Designing a minibinder for an Enterobacter tail fiber assembly protein

A tryptophan stands out on one helix of our target, a tail fiber assembly protein from Enterobacter. Both helices of the starting design, an 85-residue minibinder, reach its broad ring. Every structure and binding effect here is inferred by computation rather than observed.

Target: MGYVYRPLTGGFYSDELEDEYRKSGTWPGFYVRVTDDDYKLLMNGQQNGKMIVPGKVPGKGLYPVLQDRPAVTGGKDAVANAEYDKIWRLSYATAAIAPLQDAVDIDEATEEERNLLLSWKKYRVALNRVDTSKAPAIEWPEKPSS

Starting binder: DDDEKKRKKLKKKVKRKKRQFKQLAKALKKFFKKMIKKARKKKKNGDNYKDVEKFIIQAYYRFRENLRELDEMLEEILRLKKKLQ

Here is the predicted structure of the unmutated complex.
């Protein structure tokens, strides 16, 4: 199994869900097929601070590759980028928490939902404690699974 | 029976994740607007052109990574819906 990569937006879409994507109208019109092994390498590289960009090798289309992020001049710009990353990660956590908190508030949450809520709240607390002034050397807490 | 309980649990999870997706899509739109506004302000303030260009490139690829996280939520929703078929 593999993925398709949409160079325009940077999205990866699992081949095994092609029928579901097409039924919902969200399958990309222009894409490059990517192997599972290359997908894993690309994701690992991004986790380690690289960017995934469309490649420019003739004959390979826009096959995705890893590239170093542009150097940021001055600590001010690195801090600002980290602050935007923190805002995004907090927004993600808030979206994950909201329906779980509602379920708890009306006493309809399962034990699994209560545990997941606790995990997301712990993650959000850790995020709020991240010191962005230490950018670009920031260690981001890991998202809960689910 | 047990299959019906499992099906109801799955439907509940799909509904939860759809709500999370909607909220995150709104957040991404706000975030994108903030990034555009910051880039315009840096140009207006006369920041060094090469520094503004580096900011824009970094911001663009960061936005693409955020959009990919939203796409991952959509993929999870589609996987769950497939199990309901």
């Amino acid at each position: 199994m593999g993925y398709v990569y949409r160079p325009l937006t940077g999205g990866f879409y699992s081949d095994e869900l092609e029928d579901e994507y097409r039924k919902s109208g969200t399958w990309p019109g222009f894409y490059v097929r990517v192997t599972d092994d290359d997908y894993k390498l690309l994701m690992n590289g991004q986790q380690n601070g690289k960017m995934i960009v469309p490649g420019k090798v003739p004959g390979k289309g826009l096959y995705p590759v890893l590239q170093d992020r542009p150097a940021v001049t001055g600590g001010k710009d690195a801090v600002a980028n980290a602050e935007y990353d923190k805002i995004w990660r907090l927004s993600y956590a808030t979206a994950a928490i909201a329906p779980l908190q509602d379920a708890v508030d009306i006493d309809e949450a399962t034990e699994e939902e209560r545990n997941l809520l606790l995990s997301w709240k712990k993650y959000r607390v850790a995020l709020n404690r991240v010191d962005t002034s230490k950018a670009p050397a920031i260690e981001w807490p890991e998202k809960p699974s689910s | 029976d047990d299959d019906e309980k499992k099906r109801k649990k799955l439907k509940k999870k799909v509904k939860r994740k759809k709500r999370q997706f909607k909220q995150l899509a709104k957040a991404l739109k706000k975030f994108f607007k903030k990034m555009i506004k910051k880039a315009r302000k840096k140009k207006k303030n006369g920041d060094n052109y090469k520094d503004v260009e580096k900011f824009i490139i970094q911001a663009y690829y960061r936005f693409r990574e955020n959009l990919r996280e939203l796409d991952e939520m959509l993929e999870e929703i589609l996987r769950l819906k497939k199990k309901l078929q």

That tryptophan is the target's W88. Each trial makes substitutions in the working design, the best binder so far, and is compared with it.

Consider K54W and E75R, both in the binder's second helix. Do they raise, lower, or preserve binding?

Prediction: They raise it. K54 hardly reaches the target, whereas tryptophan lies against target R69, V72 and D77 and hydrogen-bonds to D77. R75 gives up a hydrogen bond to target Y21 but forms a salt bridge with target E16, which glutamate cannot do. The binder also shifts, bringing its F21 and F32 into contact. Either substitution could be responsible, and both enter the working design.

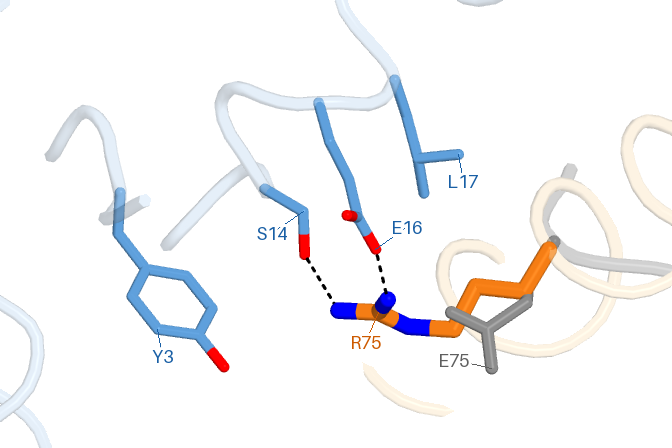
E75R near target S14, E16 and L17 (blue), with the old side chain (gray) overlaid on the pose of the new (orange). Only one of the repeated predictions is pictured each time, with dashes for its possible hydrogen bonds; some don't hold up in repeat predictions, and the text doesn't count them.

Suppose someone swaps in N66Y and I77R on the second helix. Is that an upgrade for binding?

Prediction: No, a large downgrade. N66 hydrogen-bonds to target W88, while tyrosine, perhaps too bulky here, finds no lasting contact. Neither residue at binder position 77 engages the target. The binder shifts, and its R19 loses a salt bridge to target D102.

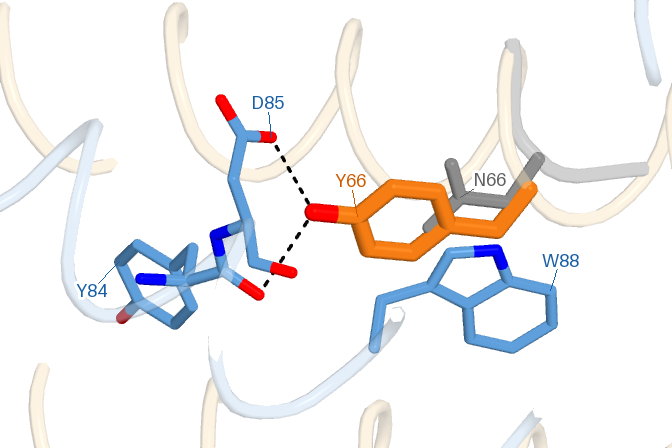
N66Y near target Y84, D85 and W88, with the old binder overlaid on the new pose.

Do W54R and M73V, in the second helix, make the binder bind better?

Prediction: No, it binds far worse. R54 forms a salt bridge with target D77, but the tryptophan's packing on target R69 and V72 is gone. Valine only grazes target Y92, where the longer methionine rests. Lost nonpolar contact at either position may outweigh the new charge pair.

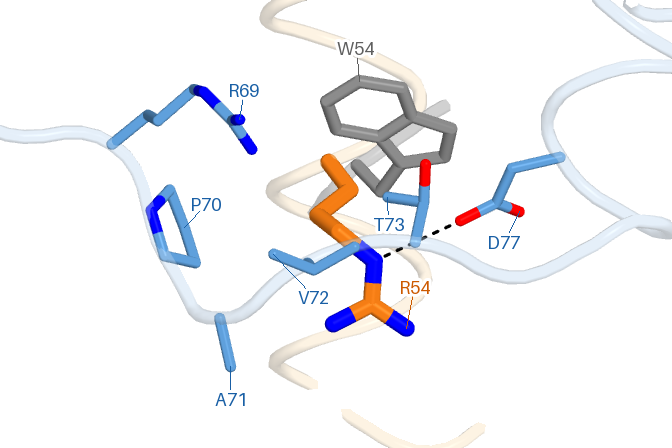
W54R among target R69, P70, V72, T73 and D77.

Take R62H and R68P in the second helix. Does binding rise, fall, or hold?

Prediction: It falls sharply, and the binder cannot be placed reliably. In the working design, R62 hydrogen-bonds to target N81 and lies along Y84 and D85, while binder R68 covers target M43. Histidine has less reach and proline tends to break helices, so either could be at fault.

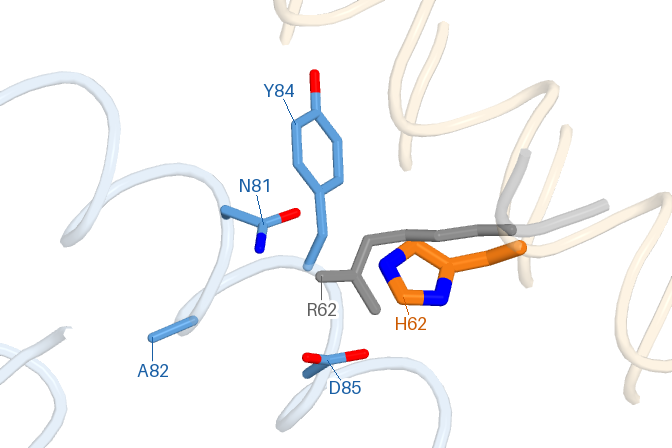
R62H near target N81, Y84 and D85.

Would swapping in L74F and R75N, late in the second helix, be an upgrade?

Prediction: No, a steep downgrade. L74 touches target L17, E20 and Y21, but phenylalanine keeps only Y21. The neutral N75 hydrogen-bonds to the target's Y21 and F12 backbone but cannot replace the salt bridge to E16. The binder also moves, pulling its F21 and F32 off their partners.

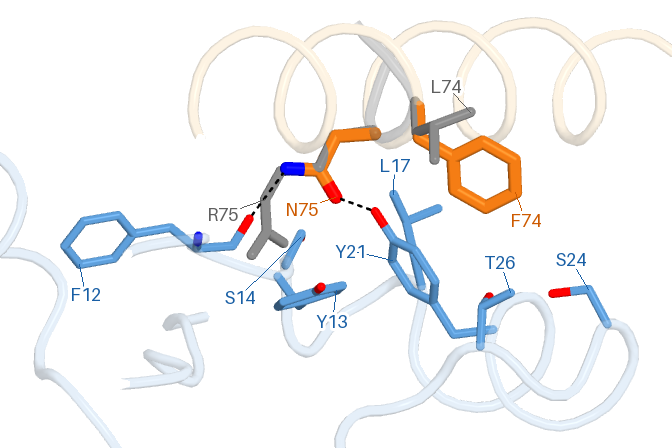
L74F and R75N near target F12, L17 and Y21, with the old binder overlaid on the new pose.

Quick question: do K17Q and F21Y, in the first helix, improve binding?

Prediction: No, it stays about the same. The new tyrosine still meets target S24 and trades packing on target Y21 for a hydrogen bond to T26, plausibly an even exchange. Binder position 17 has little or no contact either way. Neither substitution is kept.

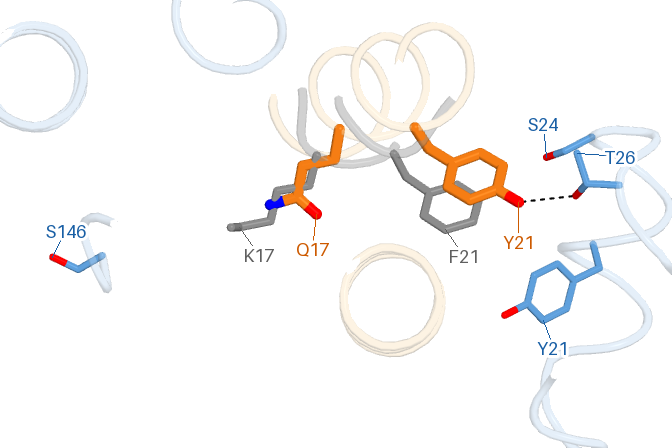
F21Y and K17Q with target Y21, S24, T26 and S146.

Consider F32H in the first helix and E53A in the second. Do they raise, lower, or preserve binding?

Prediction: They lower it greatly, leaving no dependable bound structure. Beforehand, F32 rests on target T9 and E53 on target P70. A more polar ring and a much shorter side chain may weaken those contacts.

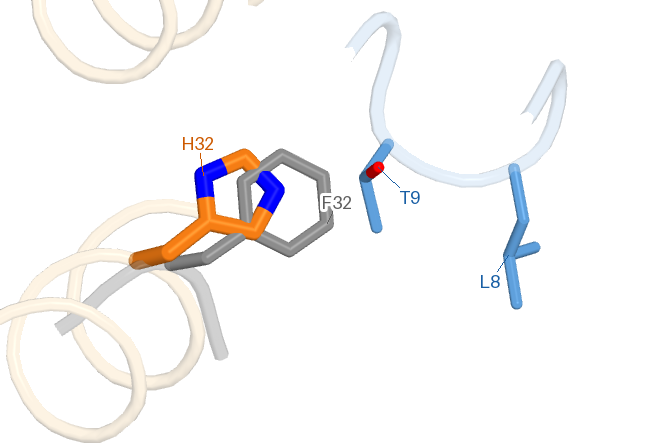
F32H near target L8 and T9, with the variant placed on the earlier pose.

Suppose the second helix takes E53L and F63H. Is that an upgrade?

Prediction: No, a major downgrade, with the binder's placement uncertain. F63 lies over target T9 and G11, and glycine's exposed backbone may suit a nonpolar ring better than histidine. But binder E53, which touches target P70, is again replaced, so the cause stays ambiguous.

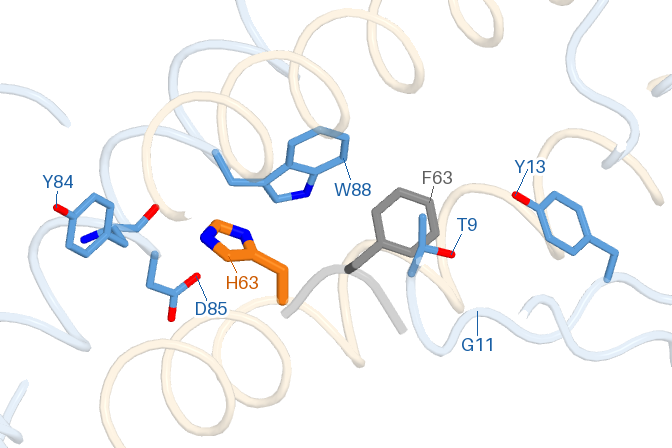
F63H near target T9, G11 and Y13, with the variant placed on the earlier pose.

Do R62L and D71S, both in the second helix, strengthen binding?

Prediction: No, it is far weaker, and no convincing complex emerges. Leucine cannot supply R62's hydrogen bonds to target N81. Serine is shorter than D71 and uncharged, so it may miss the hydrogen bonds to target S14 and Y21.

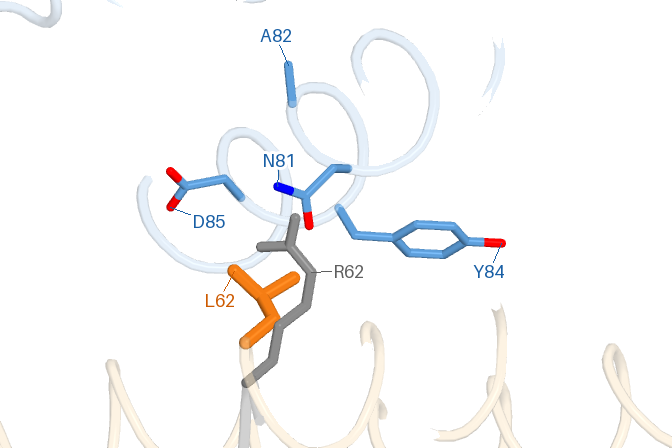
R62L near target N81, Y84 and D85, with the variant placed on the earlier pose.

Take Q58S and L78H in the second helix. Does binding rise, fall, or hold?

Prediction: It falls a long way, with no trustworthy pose. Q58 only brushes target R69 and N81, and L78 only brushes target E16 and L17, so the contacts do not explain the loss.

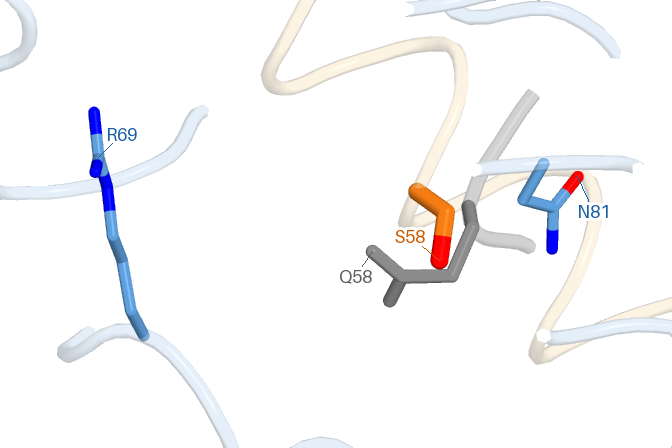
Q58S with target R69 and N81.

Would R62I and E65Q, a turn apart on the second helix, be an upgrade?

Prediction: No, a large downgrade, and the binding arrangement is unresolved. E65 hydrogen-bonds to target Q46, as glutamine could in principle, but isoleucine cannot copy R62's bonds to target N81. Histidine, leucine and isoleucine at 62 all accompany large losses, suggesting that the arginine matters, though it is never changed alone.

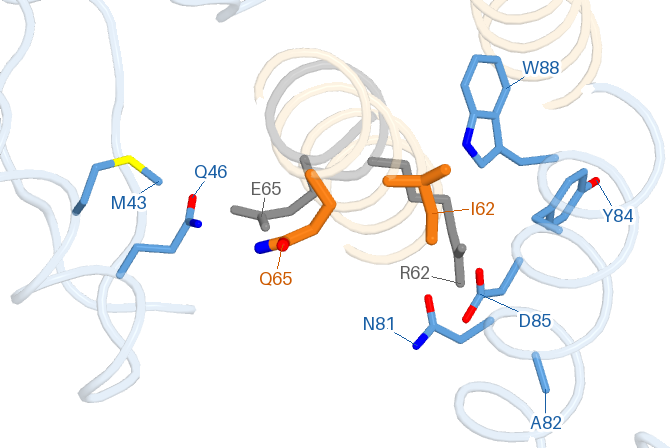
R62I and E65Q near target Q46, N81 and D85, with the variant placed on the earlier pose.

Do M35I in the first helix and L74Y in the second make for better binding?

Prediction: No, far worse, with no reliable placement. M35 leans on target Y84, and L74 nestles against target L17, E20 and Y21. Both aromatic replacements at 74 come with poor results, hinting at limited room, although their companion substitutions could be responsible.

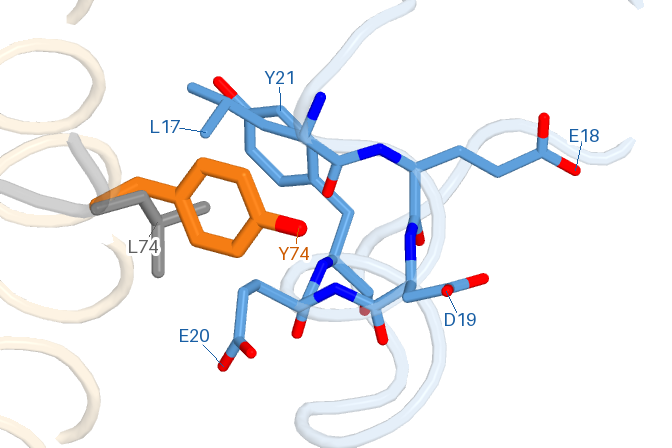
L74Y near target L17, E20 and Y21, with the variant placed on the earlier pose.

Consider K12R in the first helix and Y60Q in the second. Do they raise, lower, or preserve binding?

Prediction: They raise it. R12 repeats lysine's salt bridge to target E113 and hydrogen bond to the E108 backbone. Where Y60 simply rests on target T9, glutamine also touches G10 and hydrogen-bonds to the backbone of P7 and L8 in that target loop. An amide suits exposed backbone, making Y60Q the likelier contributor, though it is not tested alone. Both join the working design.

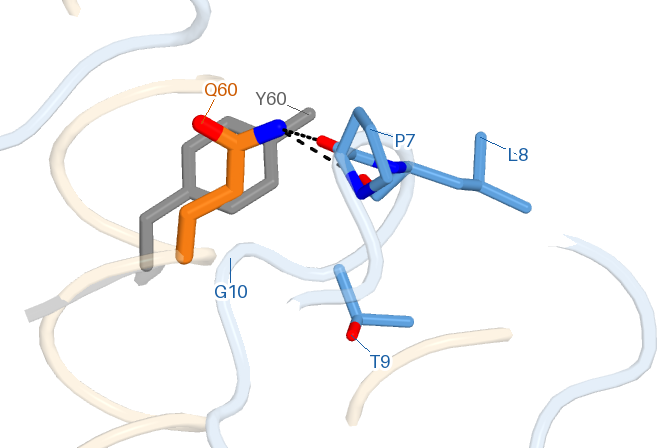
Y60Q against target P7, L8, T9 and G10.

Suppose someone puts R64M and L78Y into the second helix. Is that an upgrade?

Prediction: No, a downgrade. R64 hydrogen-bonds to the target's Q46 and G10 backbone and lies against its F12 and I52. Methionine, lacking the polar tip, keeps only a contact with G10. Tyrosine at 78 meets target L17 and E20 just as leucine does, so suspicion falls on R64M.

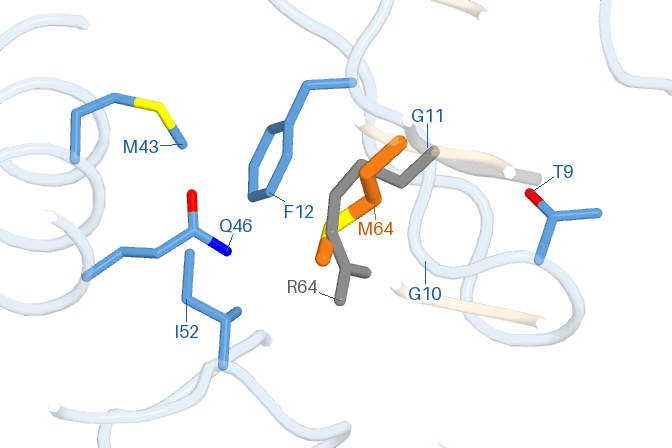
R64M among target G10, F12, Q46 and I52.

Do F31L in the first helix and Y61N in the second improve binding?

Prediction: No, it is about level. Leucine keeps F31's contact with target Y84 and adds the target's I87 and W88, while the short N61 nearly loses Y61's contact with target Q46. Gain and loss may cancel, and the working design stays as it is.

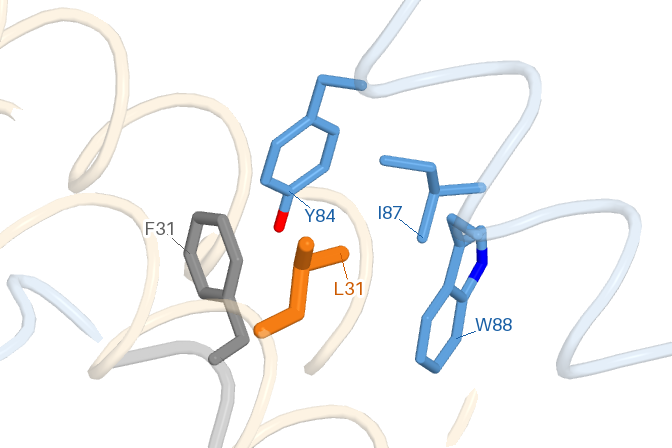
F31L with target Y84, I87 and W88.

Take A25I in the first helix with L78Y in the second. Does binding rise, fall, or hold?

Prediction: It roughly holds. Isoleucine settles on target T26, which alanine scarcely reaches, while Y78 keeps target L17 but loses E20. Since L78Y seems tolerable here, R64M looks more likely to explain the earlier drop. Neither A25I nor L78Y is carried forward.

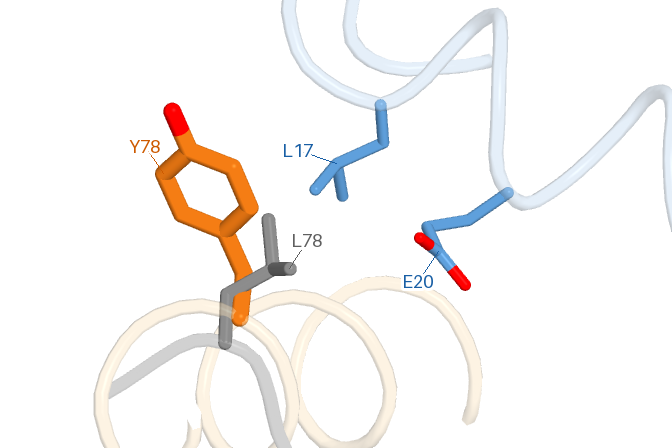
L78Y beside target L17 and E20.

Would Q20V in the first helix and F63Y in the second be an upgrade?

Prediction: No, more of a wash. Valine retains Q20's contact with target A95 but not A96. Tyrosine preserves the ring's packing on target T9 and G11 and adds a hydrogen bond to target Y13, with no net benefit for the pair. Neither is kept.

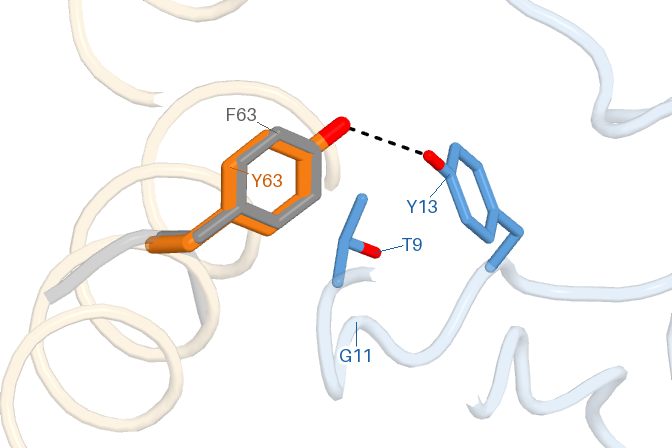
F63Y with target T9, G11 and Y13.

Do K17Y in the first helix and Q60T in the second make the binder bind better?

Prediction: No, binding stays about the same, and neither is adopted. Either residue at 17 only skims target S146. Threonine still touches target T9 but loses glutamine's backbone hydrogen bonds, which cautions against crediting those bonds for the earlier gain.

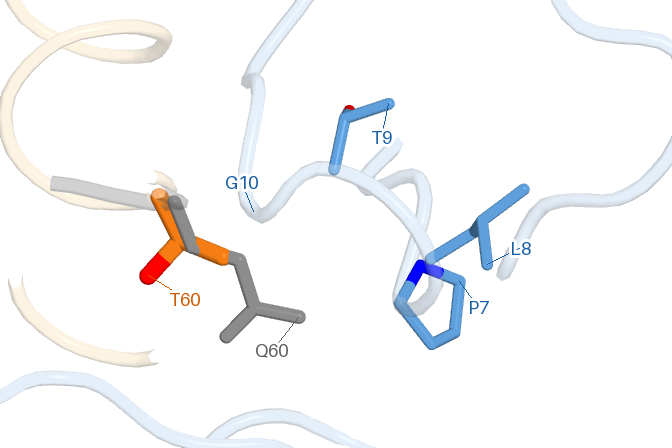
Q60T against target P7, L8, T9 and G10.

The best design overall carries K12R, K54W, Y60Q and E75R. It is predicted to bind far better than the start, with a confidently modelled interface.

Final binder: DDDEKKRKKLKRKVKRKKRQFKQLAKALKKFFKKMIKKARKKKKNGDNYKDVEWFIIQAQYRFRENLRELDEMLREILRLKKKLQ

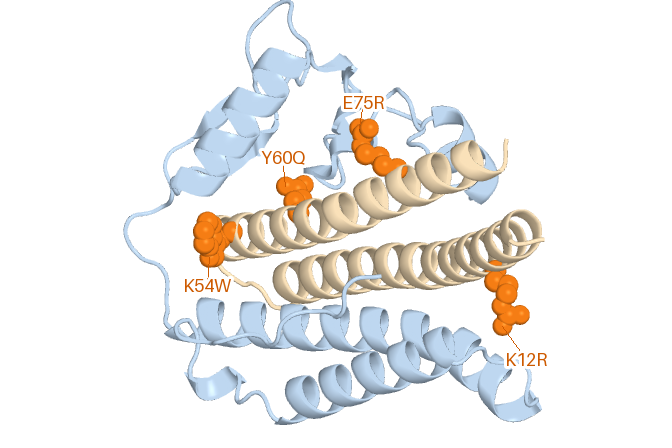
The final complex, with the target pale blue, the binder pale orange, and K12R, K54W, Y60Q and E75R as orange spheres.

So what does this target want? Along the binder's second helix, the predictions favor tryptophan at 54 beside target P70 and D77, and arginine at 75 opposite target E16. They also favor long, hydrogen-bonding arginines at 62, near target N81 and D85, and at 64, near target G10 and Q46. The target loop around T9 appears to suit phenylalanine or tyrosine at binder position 63 and glutamine or threonine at 60.

Around target W88 and Y92, the favored design keeps a compact N66 and the nonpolar L24, L28 and M73, while its D71 and L74 meet target Y21. On its first helix, F32 covers target T9, and the positive R12 and R19 pair with target E113 and D102.

The predictions discourage aromatic rings at binder positions 66 and 74, histidine in place of F32 or F63, proline within the second helix, and replacing E53, W54 or the arginines at 62, 64 and 75. Because the substitutions come in pairs, each of these preferences remains an inference.